# An antibody Fv against a clostridial cysteine-rich VLP domain

The starting design was an antibody Fv set against a cysteine-rich VLP domain-containing protein from Clostridia. All structures and binding changes described here were computed, not measured.

Target: MLKITPKQRTKINALVRRACCNCYKGNCLLLDDGEETKCVQLISRYGIYCNYFLKAVLPAEKELYAEILKQNGVIG

Starting design: VH: QVQLQQWGAGLLKPSETLSLTCAVYGGSFSSYFWSWIRQPPGKGLEWIGEINSSGTAIYNPSLKSRVTMSVDTSKNQFSLKVSSVTAADTAVYFCARRHLEYGGFDVWGKGTTVTVSS VL: QSVLTQPPSASGTPGQRVSISCSGSSSNIRHNDVWWYQQLPGTAPKLLIFQNNKRPSGVPDRFSGSKSGTSASLAISGLRSEDEADYYCAAHDLILVAFVFGTGTKVTVL

In silico complex, binder last:
């Protein structure tokens, strides 16, 4: 799991709400089985928990993604 | 109980477009990721890409320029096209479902053998 | 070069323990979960281990997974003839932005 800072969490939550096609009013349409389910990434405090967000949404924010990767020792 | 049935043309000439379709039976089409994975004869598995029910696709960068996936939610089907095929695209092609709870490919089609003539 | 490297083969006699390594890097196994797939001859792969060490319903408890640093391991205890198959690890790679499968290991029961 990639770790994030509180300032990065703020940017990530904003990114989930504006850019994740599965996010609707703070809930996840992928996890919805007939009852509203909160987005797992929005309730996460210290890391990247949602695999869809990690693969499909976050990499498009190249500066934020690179910052998180550097912080976690993935890149130099 | 969930089953994937796949079909498409199995014999192609170089430069043609590979086109495969996978139908989902006995389960929900929404709330999952739908994937294509291929396996050349005698070789390992290669992930091609995945698509969700809204039509958002993620492709393997090594294939991205030649690959298109699509979804038809009214029929519970998703499709793969690979343009400009060569002998290197000869493989068994599998469709698979990626489970939201544990994130792995938990249901697989039986495979479609695709041969590109030399 | 393959992103996730496995030994090409492993073997054991019935009842023995066989382990299969999966060597990755900081861009995949270190930060992402590992999945394992079993592929019996002539069939589609089957999910064997999810999220490093968990088994789906129907997978015997003699199959176990572990992960440490940039490497993962699948262990088969009490080896049986029906375990003769190809085994693949898989993980997401953060630089490629793709799922990657390991090179595969053929397990032979002697």
């Amino acid at each position: 799991m990639l770790k994030i800072t509180p300032k990065q969490r703020t940017k990530i939550n904003a990114l989930v709400r504006r850019a994740c096609c599965n996010c609707y009013k703070g809930n996840c349409l992928l996890l919805d089985d007939g009852e509203e389910t909160k987005c797992v990434q929005l309730i996460s405090r210290y890391g990247i928990y949602c695999n869809y967000f990690l693969k499909a949404v976050l990499p498009a924010e190249k500066e934020l993604y690179a910052e998180i990767l550097k912080q976690n020792g993935v890149i130099g | 109980q969930v089953q994937l049935q796949q079909w498409g043309a199995g014999l192609l000439k170089p430069s043609e477009t590979l086109s495969l379709t996978c139908a989902v039976y006995g389960g929900s089409f929404s709330s999952y990721f739908w994937s294509w994975i291929r396996q050349p004869p005698g070789k390992g598995l290669e992930w091609i890409g995945e698509i969700n029910s809204s039509g958002t696709a993620i492709y393997n960068p090594s294939l991205k320029s030649r690959v298109t996936m699509s979804v038809d939610t009214s029929k519970n089907q998703f499709s793969l096209k690979v343009s400009s095929v060569t002998a290197a695209d000869t493989a068994v092609y599998f469709c698979a479902r990626r489970h939201l709870e544990y994130g792995g490919f938990d249901v697989w089609g039986k495979g479609t053998t695709v041969t590109v003539s030399s | 070069q393959s992103v996730l490297t496995q030994p090409p083969s492993a073997s054991g006699t019935p009842g023995q323990r066989v382990s299969i390594s999966c060597s990755g890097s900081s861009s995949n196994i270190r930060h992402n979960d590992v999945w394992w797939y079993q592929q019996l001859p002539g069939t589609a792969p089957k999910l064997l281990i999810f999220q490093n060490n968990k088994r789906p319903s129907g997978v015997p408890d003699r199959f176990s997974g572990s992960k440490s640093g940039t490497s993962a391991s699948l262990a088969i205890s009490g080896l049986r003839s029906e375990d003769e198959a190809d085994y693949y690890c898989a993980a997401h790679d953060l630089i490629l932005v793709a799922f990657v499968f390991g090179t595969g290991t053929k397990v032979t029961v002697l």

Binder residues carry H: or L: for the heavy or light chain, and target residues have no prefix. Numbering is sequential along each chain.

The heavy chain covered Leu30, Leu31 and the helical stretch around Tyr52, with H:Arg98 close to the like charge of Lys55. The light chain laid L:His31 against the target's N-terminus and placed L:Leu94 among several hydrophobic side chains.

## Around Asn51, Tyr52 and their neighbours

The first trial combined H:S30R in CDR-H1 with H:E101L in CDR-H3, replacing two residues without a steady contact. Grafting both onto the starting design greatly improved its predicted grip, and the variant became the reference, the best design so far and the base for further edits. H:Arg30 grazed Leu29 and Leu30, while the H:Leu101 backbone hydrogen-bonded to Asn51. Shedding a charge may have helped CDR-H3 settle, but neither edit can be credited alone.

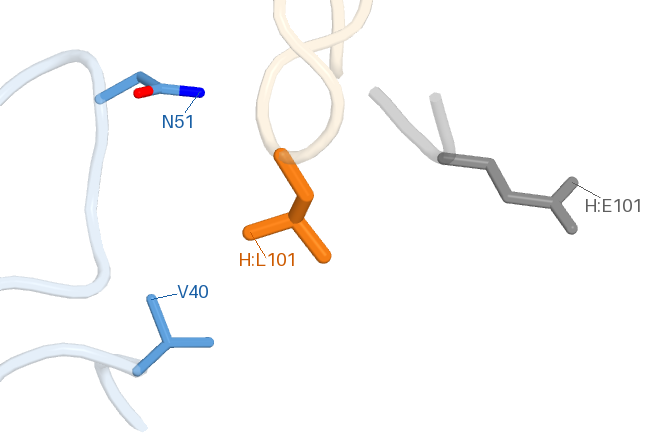
H:E101L near Val40 and Asn51, with the old binder laid onto the new pose (old side chain gray, new orange, target blue). Dashes in these pictures mark polar contacts in a single prediction; the discussion ignores those that don't recur across predictions.

H:E50R reversed the charge of a CDR-H2 residue that had no lasting target partner. Predicted binding came out far weaker than for the reference, which was retained. The arginine only brushed Lys55 and Ala56, and probably added unwelcome positive charge beside the lysine.

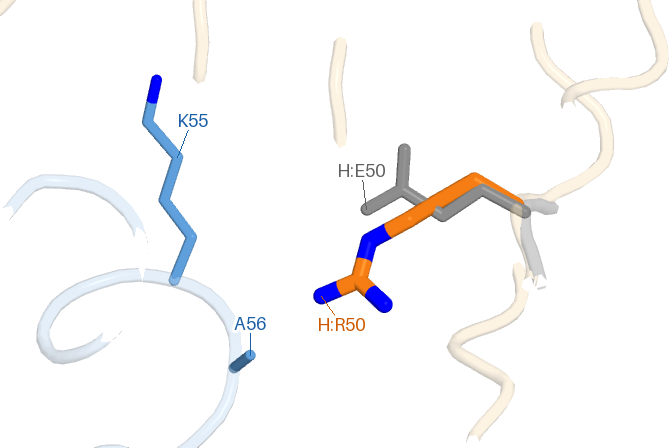
H:E50R near Lys55 and Ala56, with the old binder laid onto the new pose.

The next trial paired H:L101N with L:L94F. H:Leu101 had bonded to Asn51 through its backbone, while L:Leu94 in CDR-L3 had nestled among Leu2, Leu54, Leu69 and Val74. The model indicated severely impaired binding, and both edits were dropped. No reliable pose emerged, so the contacts could not assign the loss to either.

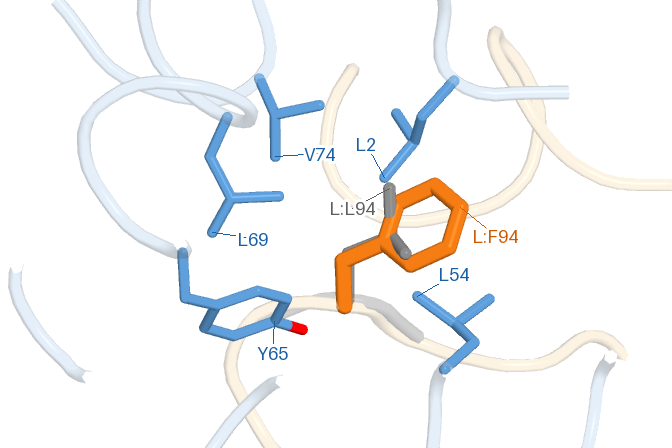
L:L94F with Leu2, Leu54, Tyr65, Leu69 and Val74.

H:N52V replaced a CDR-H2 asparagine that had initially hydrogen-bonded to Tyr52 but only skimmed it in the reference. Predicted binding was higher, and the variant became the reference. Valine lay against Leu30 and Tyr52, suggesting that a compact nonpolar group suited this patch. Elsewhere, H:Ser28 gained a hydrogen bond to Asp33, H:Phe33 met Asn51, and H:Glu50 formed a salt bridge with Lys55.

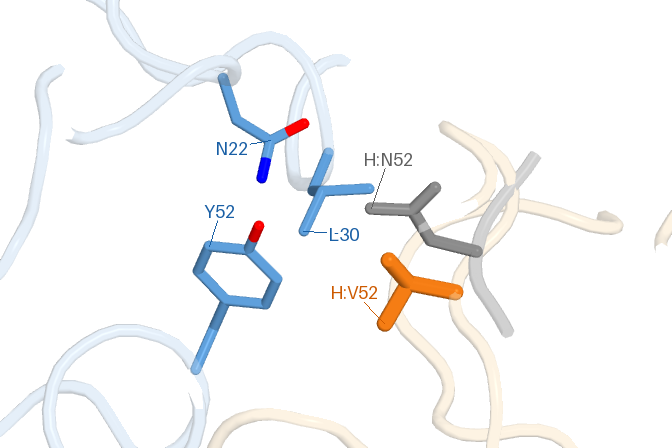
H:N52V with Asn22, Leu30 and Tyr52.

H:Y102E changed a CDR-H3 tyrosine with no persistent target contact. This binder was predicted to grip about the same, and the reference stood. The glutamate found no partner either, which likely explains the tolerance.

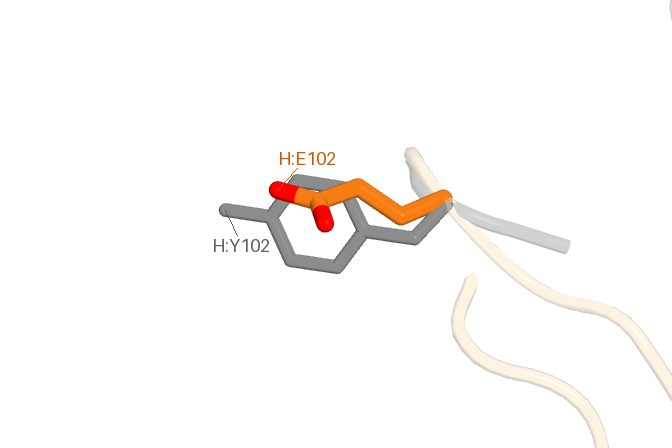
H:Y102E, with no target residue near enough to draw.

H:S54I replaced the CDR-H2 serine that hydrogen-bonded to Asn22. The change decreased predicted affinity and was discarded. Isoleucine made only glancing contact with Cys21, Asn22, Leu30 and Tyr52, apparently adding bulk without finding a snug seat.

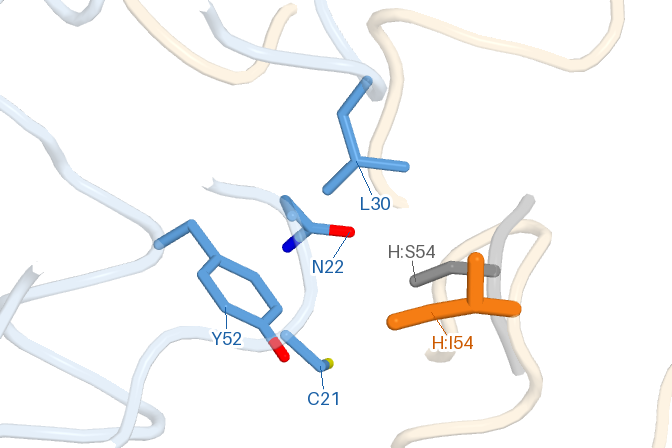
H:S54I with Cys21, Asn22, Leu30 and Tyr52.

H:V52L lengthened the side chain resting on Leu30 and Tyr52. Grafting it onto the reference sharply loosened the modelled grip, so valine stayed. Leucine reached the same partners, but the links from H:Ser28 to Asp33 and H:Ser54 to Asn22 disappeared. H:Arg30 also traded a salt bridge with Asp32 for a hydrogen bond to the Leu29 backbone. The larger side chain may have displaced the surrounding loops.

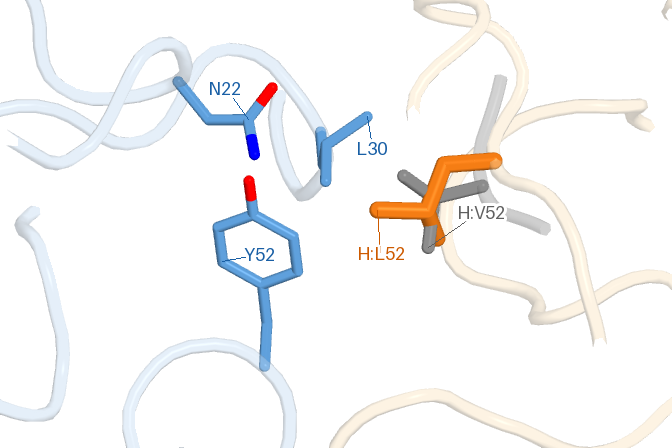
H:V52L with Asn22, Leu30 and Tyr52.

## CDR-L1 and the target's termini

L:H31W replaced a histidine that lay against Leu2 and Asn72 and hydrogen-bonded to the backbones of Met1 and Asn72. Computed binding came out much weaker than for the reference, and the edit was rejected. Tryptophan preserved these contacts, yet H:Arg30 lost its salt bridge with Asp32 and H:Leu100 lost contact with Tyr52. Accommodating the large ring may have shifted the whole Fv.

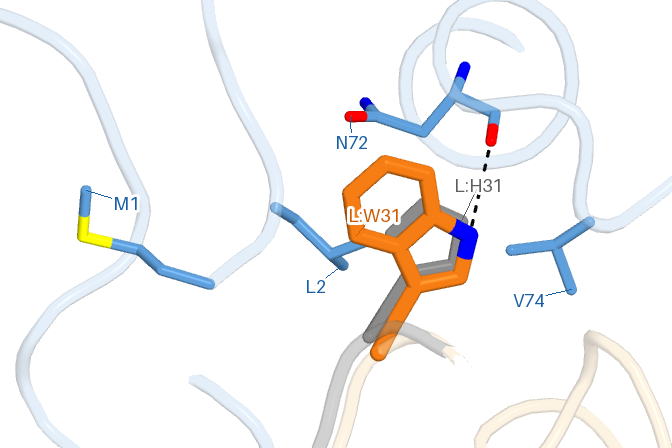
L:H31W with Met1, Leu2, Asn72 and Val74.

L:H31F put a ring of intermediate size in place of the same histidine. The model reported impaired binding, though less severely, and histidine remained. Phenylalanine kept the backbone bond to Met1 and touched Leu2, Asn72 and Val74, but lacked the hydrogen bond to Asn72. Together, the two trials suggested a preference for a ring both small and polar.

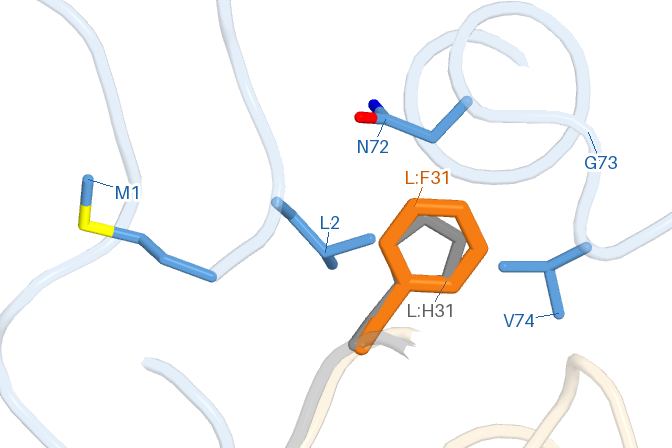
L:H31F with Met1, Leu2, Asn72, Gly73 and Val74.

L:S26N altered a serine that just reached Gly73 and Val74. Predicted binding was steady, and the edit was not carried forward. Asparagine stayed equally peripheral. The H:Arg30 salt bridge with Asp32 and a contact between L:Val97 and Lys55 vanished at no evident cost.

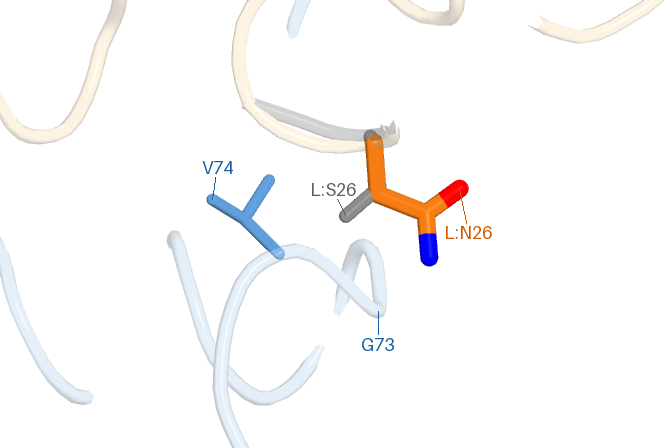
L:S26N with Gly73 and Val74.

## CDR-L3 and CDR-H2 along the Lys55 helix

H:T56M and L:H92V were tried together. H:Thr56 had rested on Tyr52 and hydrogen-bonded to it, while L:His92 had leaned on Lys55. This binder was predicted to grip far worse, and neither edit was kept. Losing either contact could have mattered, but without a dependable pose the cause remained open.

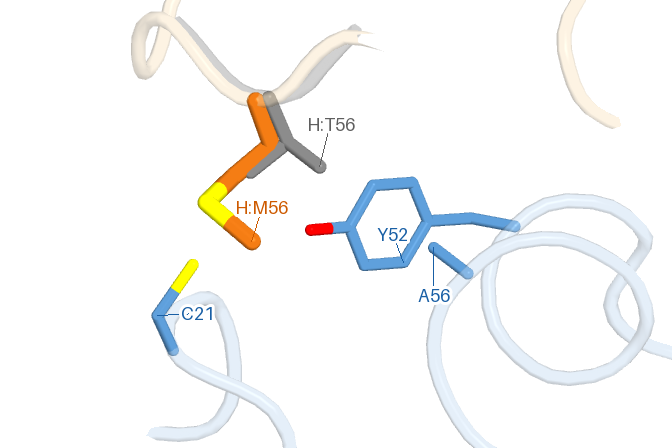
H:T56M with Cys21, Tyr52 and Ala56.

L:L94Y changed only the leucine held among Leu2, Leu54, Leu69 and Val74, whose backbone bonded to Tyr65. The change greatly decreased predicted affinity, and the reference stood. As with the pair containing L:L94F, the binder could not be placed with confidence. The hydrophobic pocket probably had too little room for an aromatic ring.

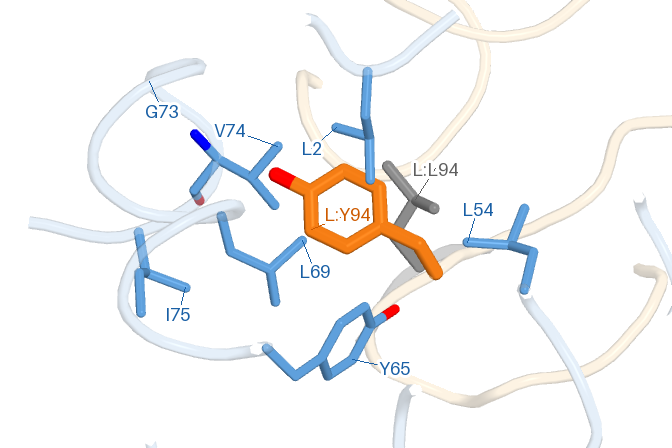
L:L94Y laid onto the earlier design's pose, with Leu2, Leu54, Tyr65, Leu69 and Val74.

L:F99E replaced a CDR-L3 phenylalanine that scarcely met Lys55. Grafting it on improved the predicted grip, and this variant became the reference. The glutamate formed a salt bridge with Lys55, giving the lysine an acidic partner on each chain. Charge pairing apparently served better than a marginal aromatic contact.

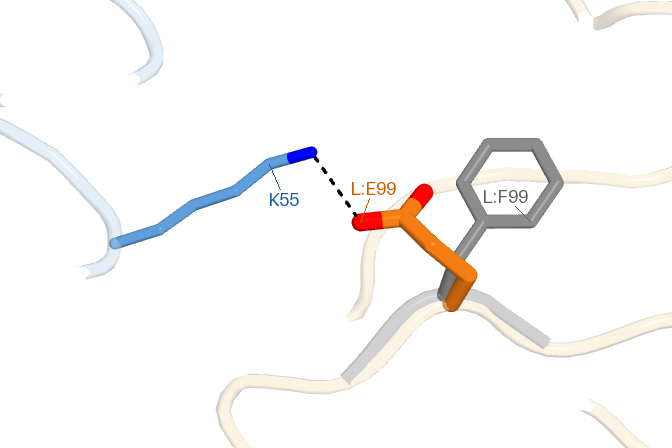
L:F99E with Lys55.

Another trial joined H:T56Y, at the threonine bonded to Tyr52, with L:L94I, at the leucine in the pocket. Modelled binding came out far weaker than for the reference, and both were discarded. H:Tyr56 lay against Tyr52 and Ala56 without the hydrogen bond. L:Ile94 kept Leu2, Val74 and the bond to Tyr65 but missed Leu54 and Leu69, and L:Ile95 lost contact with Ile75. A poorly filled pocket, the missing hydrogen bond or both could have been responsible.

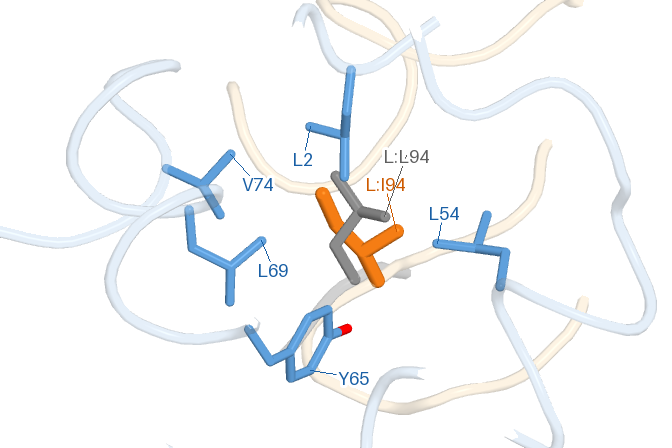
L:L94I with Leu2, Leu54, Tyr65, Leu69 and Val74.

## The CDR-H1 and CDR-H2 surface

H:S54G removed the hydroxyl that bonded to Asn22. The model showed essentially unaltered binding, and serine was retained. Glycine made no steady contact, so the hydrogen bond seemed dispensable. The earlier penalty for isoleucine therefore more likely came from its bulk.

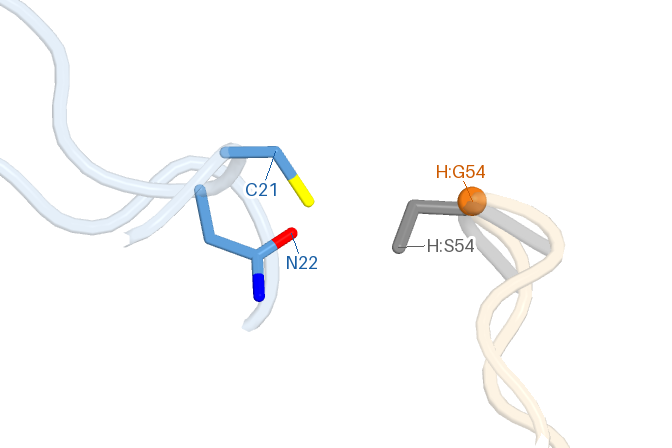
H:S54G with Cys21 and Asn22.

H:F33A cut away a ring that spanned Asn51, Tyr52 and Lys55. Predicted binding was lower, and phenylalanine stayed. Alanine had no lasting contact, and although H:Arg98 now lay against Lys55, the H:Glu50 salt bridge was lost. So were hydrogen bonds from H:Thr56 to Tyr52 and from H:Arg30 to the Asp32 backbone. The ring probably both covered the helix and positioned its neighbours.

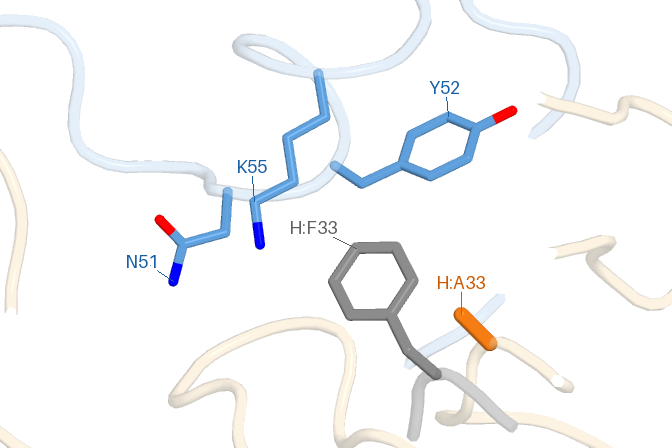
H:F33A with Asn51, Tyr52 and Lys55.

H:S28K replaced the serine hydrogen-bonded to Asp33. This binder was expected to grip about the same, and the reference was unchanged. Lysine lay along Asp33 and formed a salt bridge, perhaps gaining only enough to offset the cost of shedding water and restraining a long side chain.

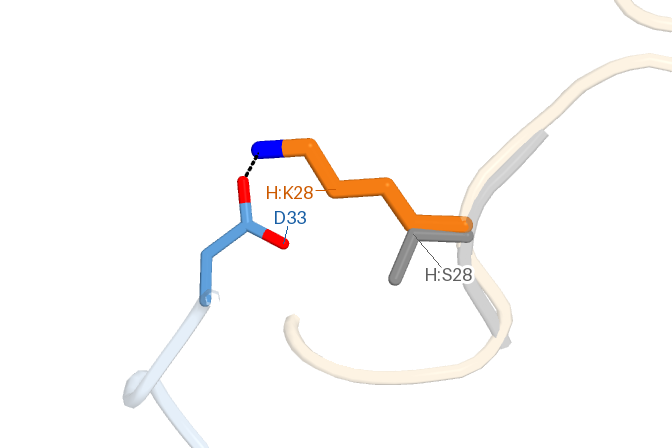
H:S28K with Asp33.

H:I58L exchanged an isoleucine resting on Lys55 for its isomer. The change did not appreciably alter predicted affinity and was not adopted. Leucine touched both Lys55 and Ala56, suggesting that either aliphatic shape would serve.

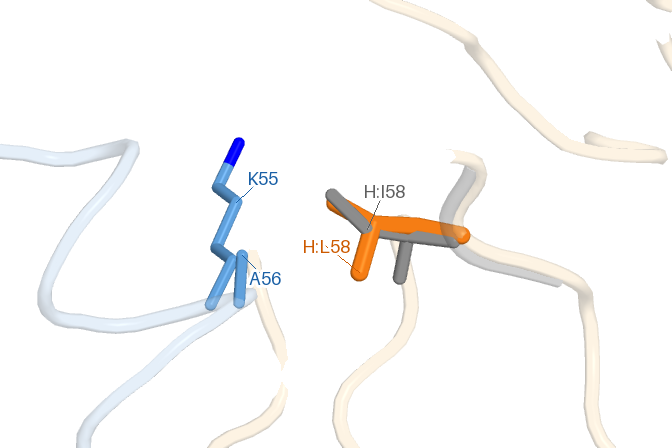
H:I58L with Lys55 and Ala56.

## The whole interface

The best design carried H:S30R, H:N52V, H:E101L and L:F99E, and was predicted to bind far better than the start. In its confidently modelled interface, H:Arg30 paired with Asp32, and H:Leu101 lay against Leu31 and Val40.

Final design: VH: QVQLQQWGAGLLKPSETLSLTCAVYGGSFRSYFWSWIRQPPGKGLEWIGEIVSSGTAIYNPSLKSRVTMSVDTSKNQFSLKVSSVTAADTAVYFCARRHLLYGGFDVWGKGTTVTVSS VL: QSVLTQPPSASGTPGQRVSISCSGSSSNIRHNDVWWYQQLPGTAPKLLIFQNNKRPSGVPDRFSGSKSGTSASLAISGLRSEDEADYYCAAHDLILVAEVFGTGTKVTVL

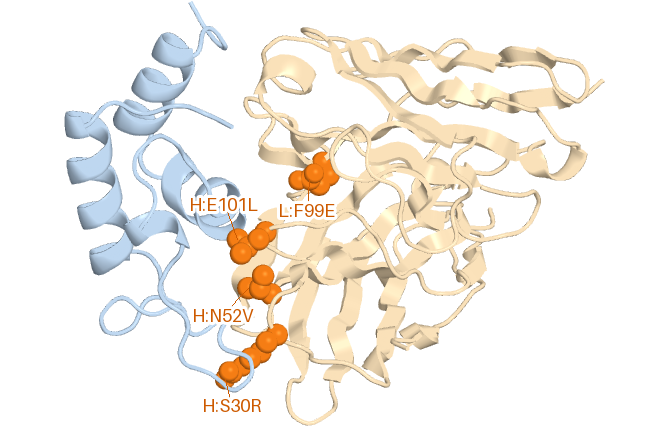
The final complex, with the target pale blue, the binder pale orange and side chains that differ from the start as orange spheres.

The predictions favored closely fitted nonpolar side chains: leucine at L:94 in the pocket lined by Leu2, Leu54, Leu69 and Val74, valine at H:52 against Leu30 and Tyr52, and phenylalanine at H:33 across the helix. They also favored glutamates at H:50 and L:99 around Lys55, histidine at L:31 by the termini, and H:Arg30 with H:Leu101, a benefit seen only as a pair. H:28, H:58, H:102 and L:26 tolerated the substitutions tried.

The predictions argued against further positive charge beside Lys55, removal of the H:33 ring, and extra bulk at H:52, H:54, L:31 or L:94, even where the larger residue kept the local contacts.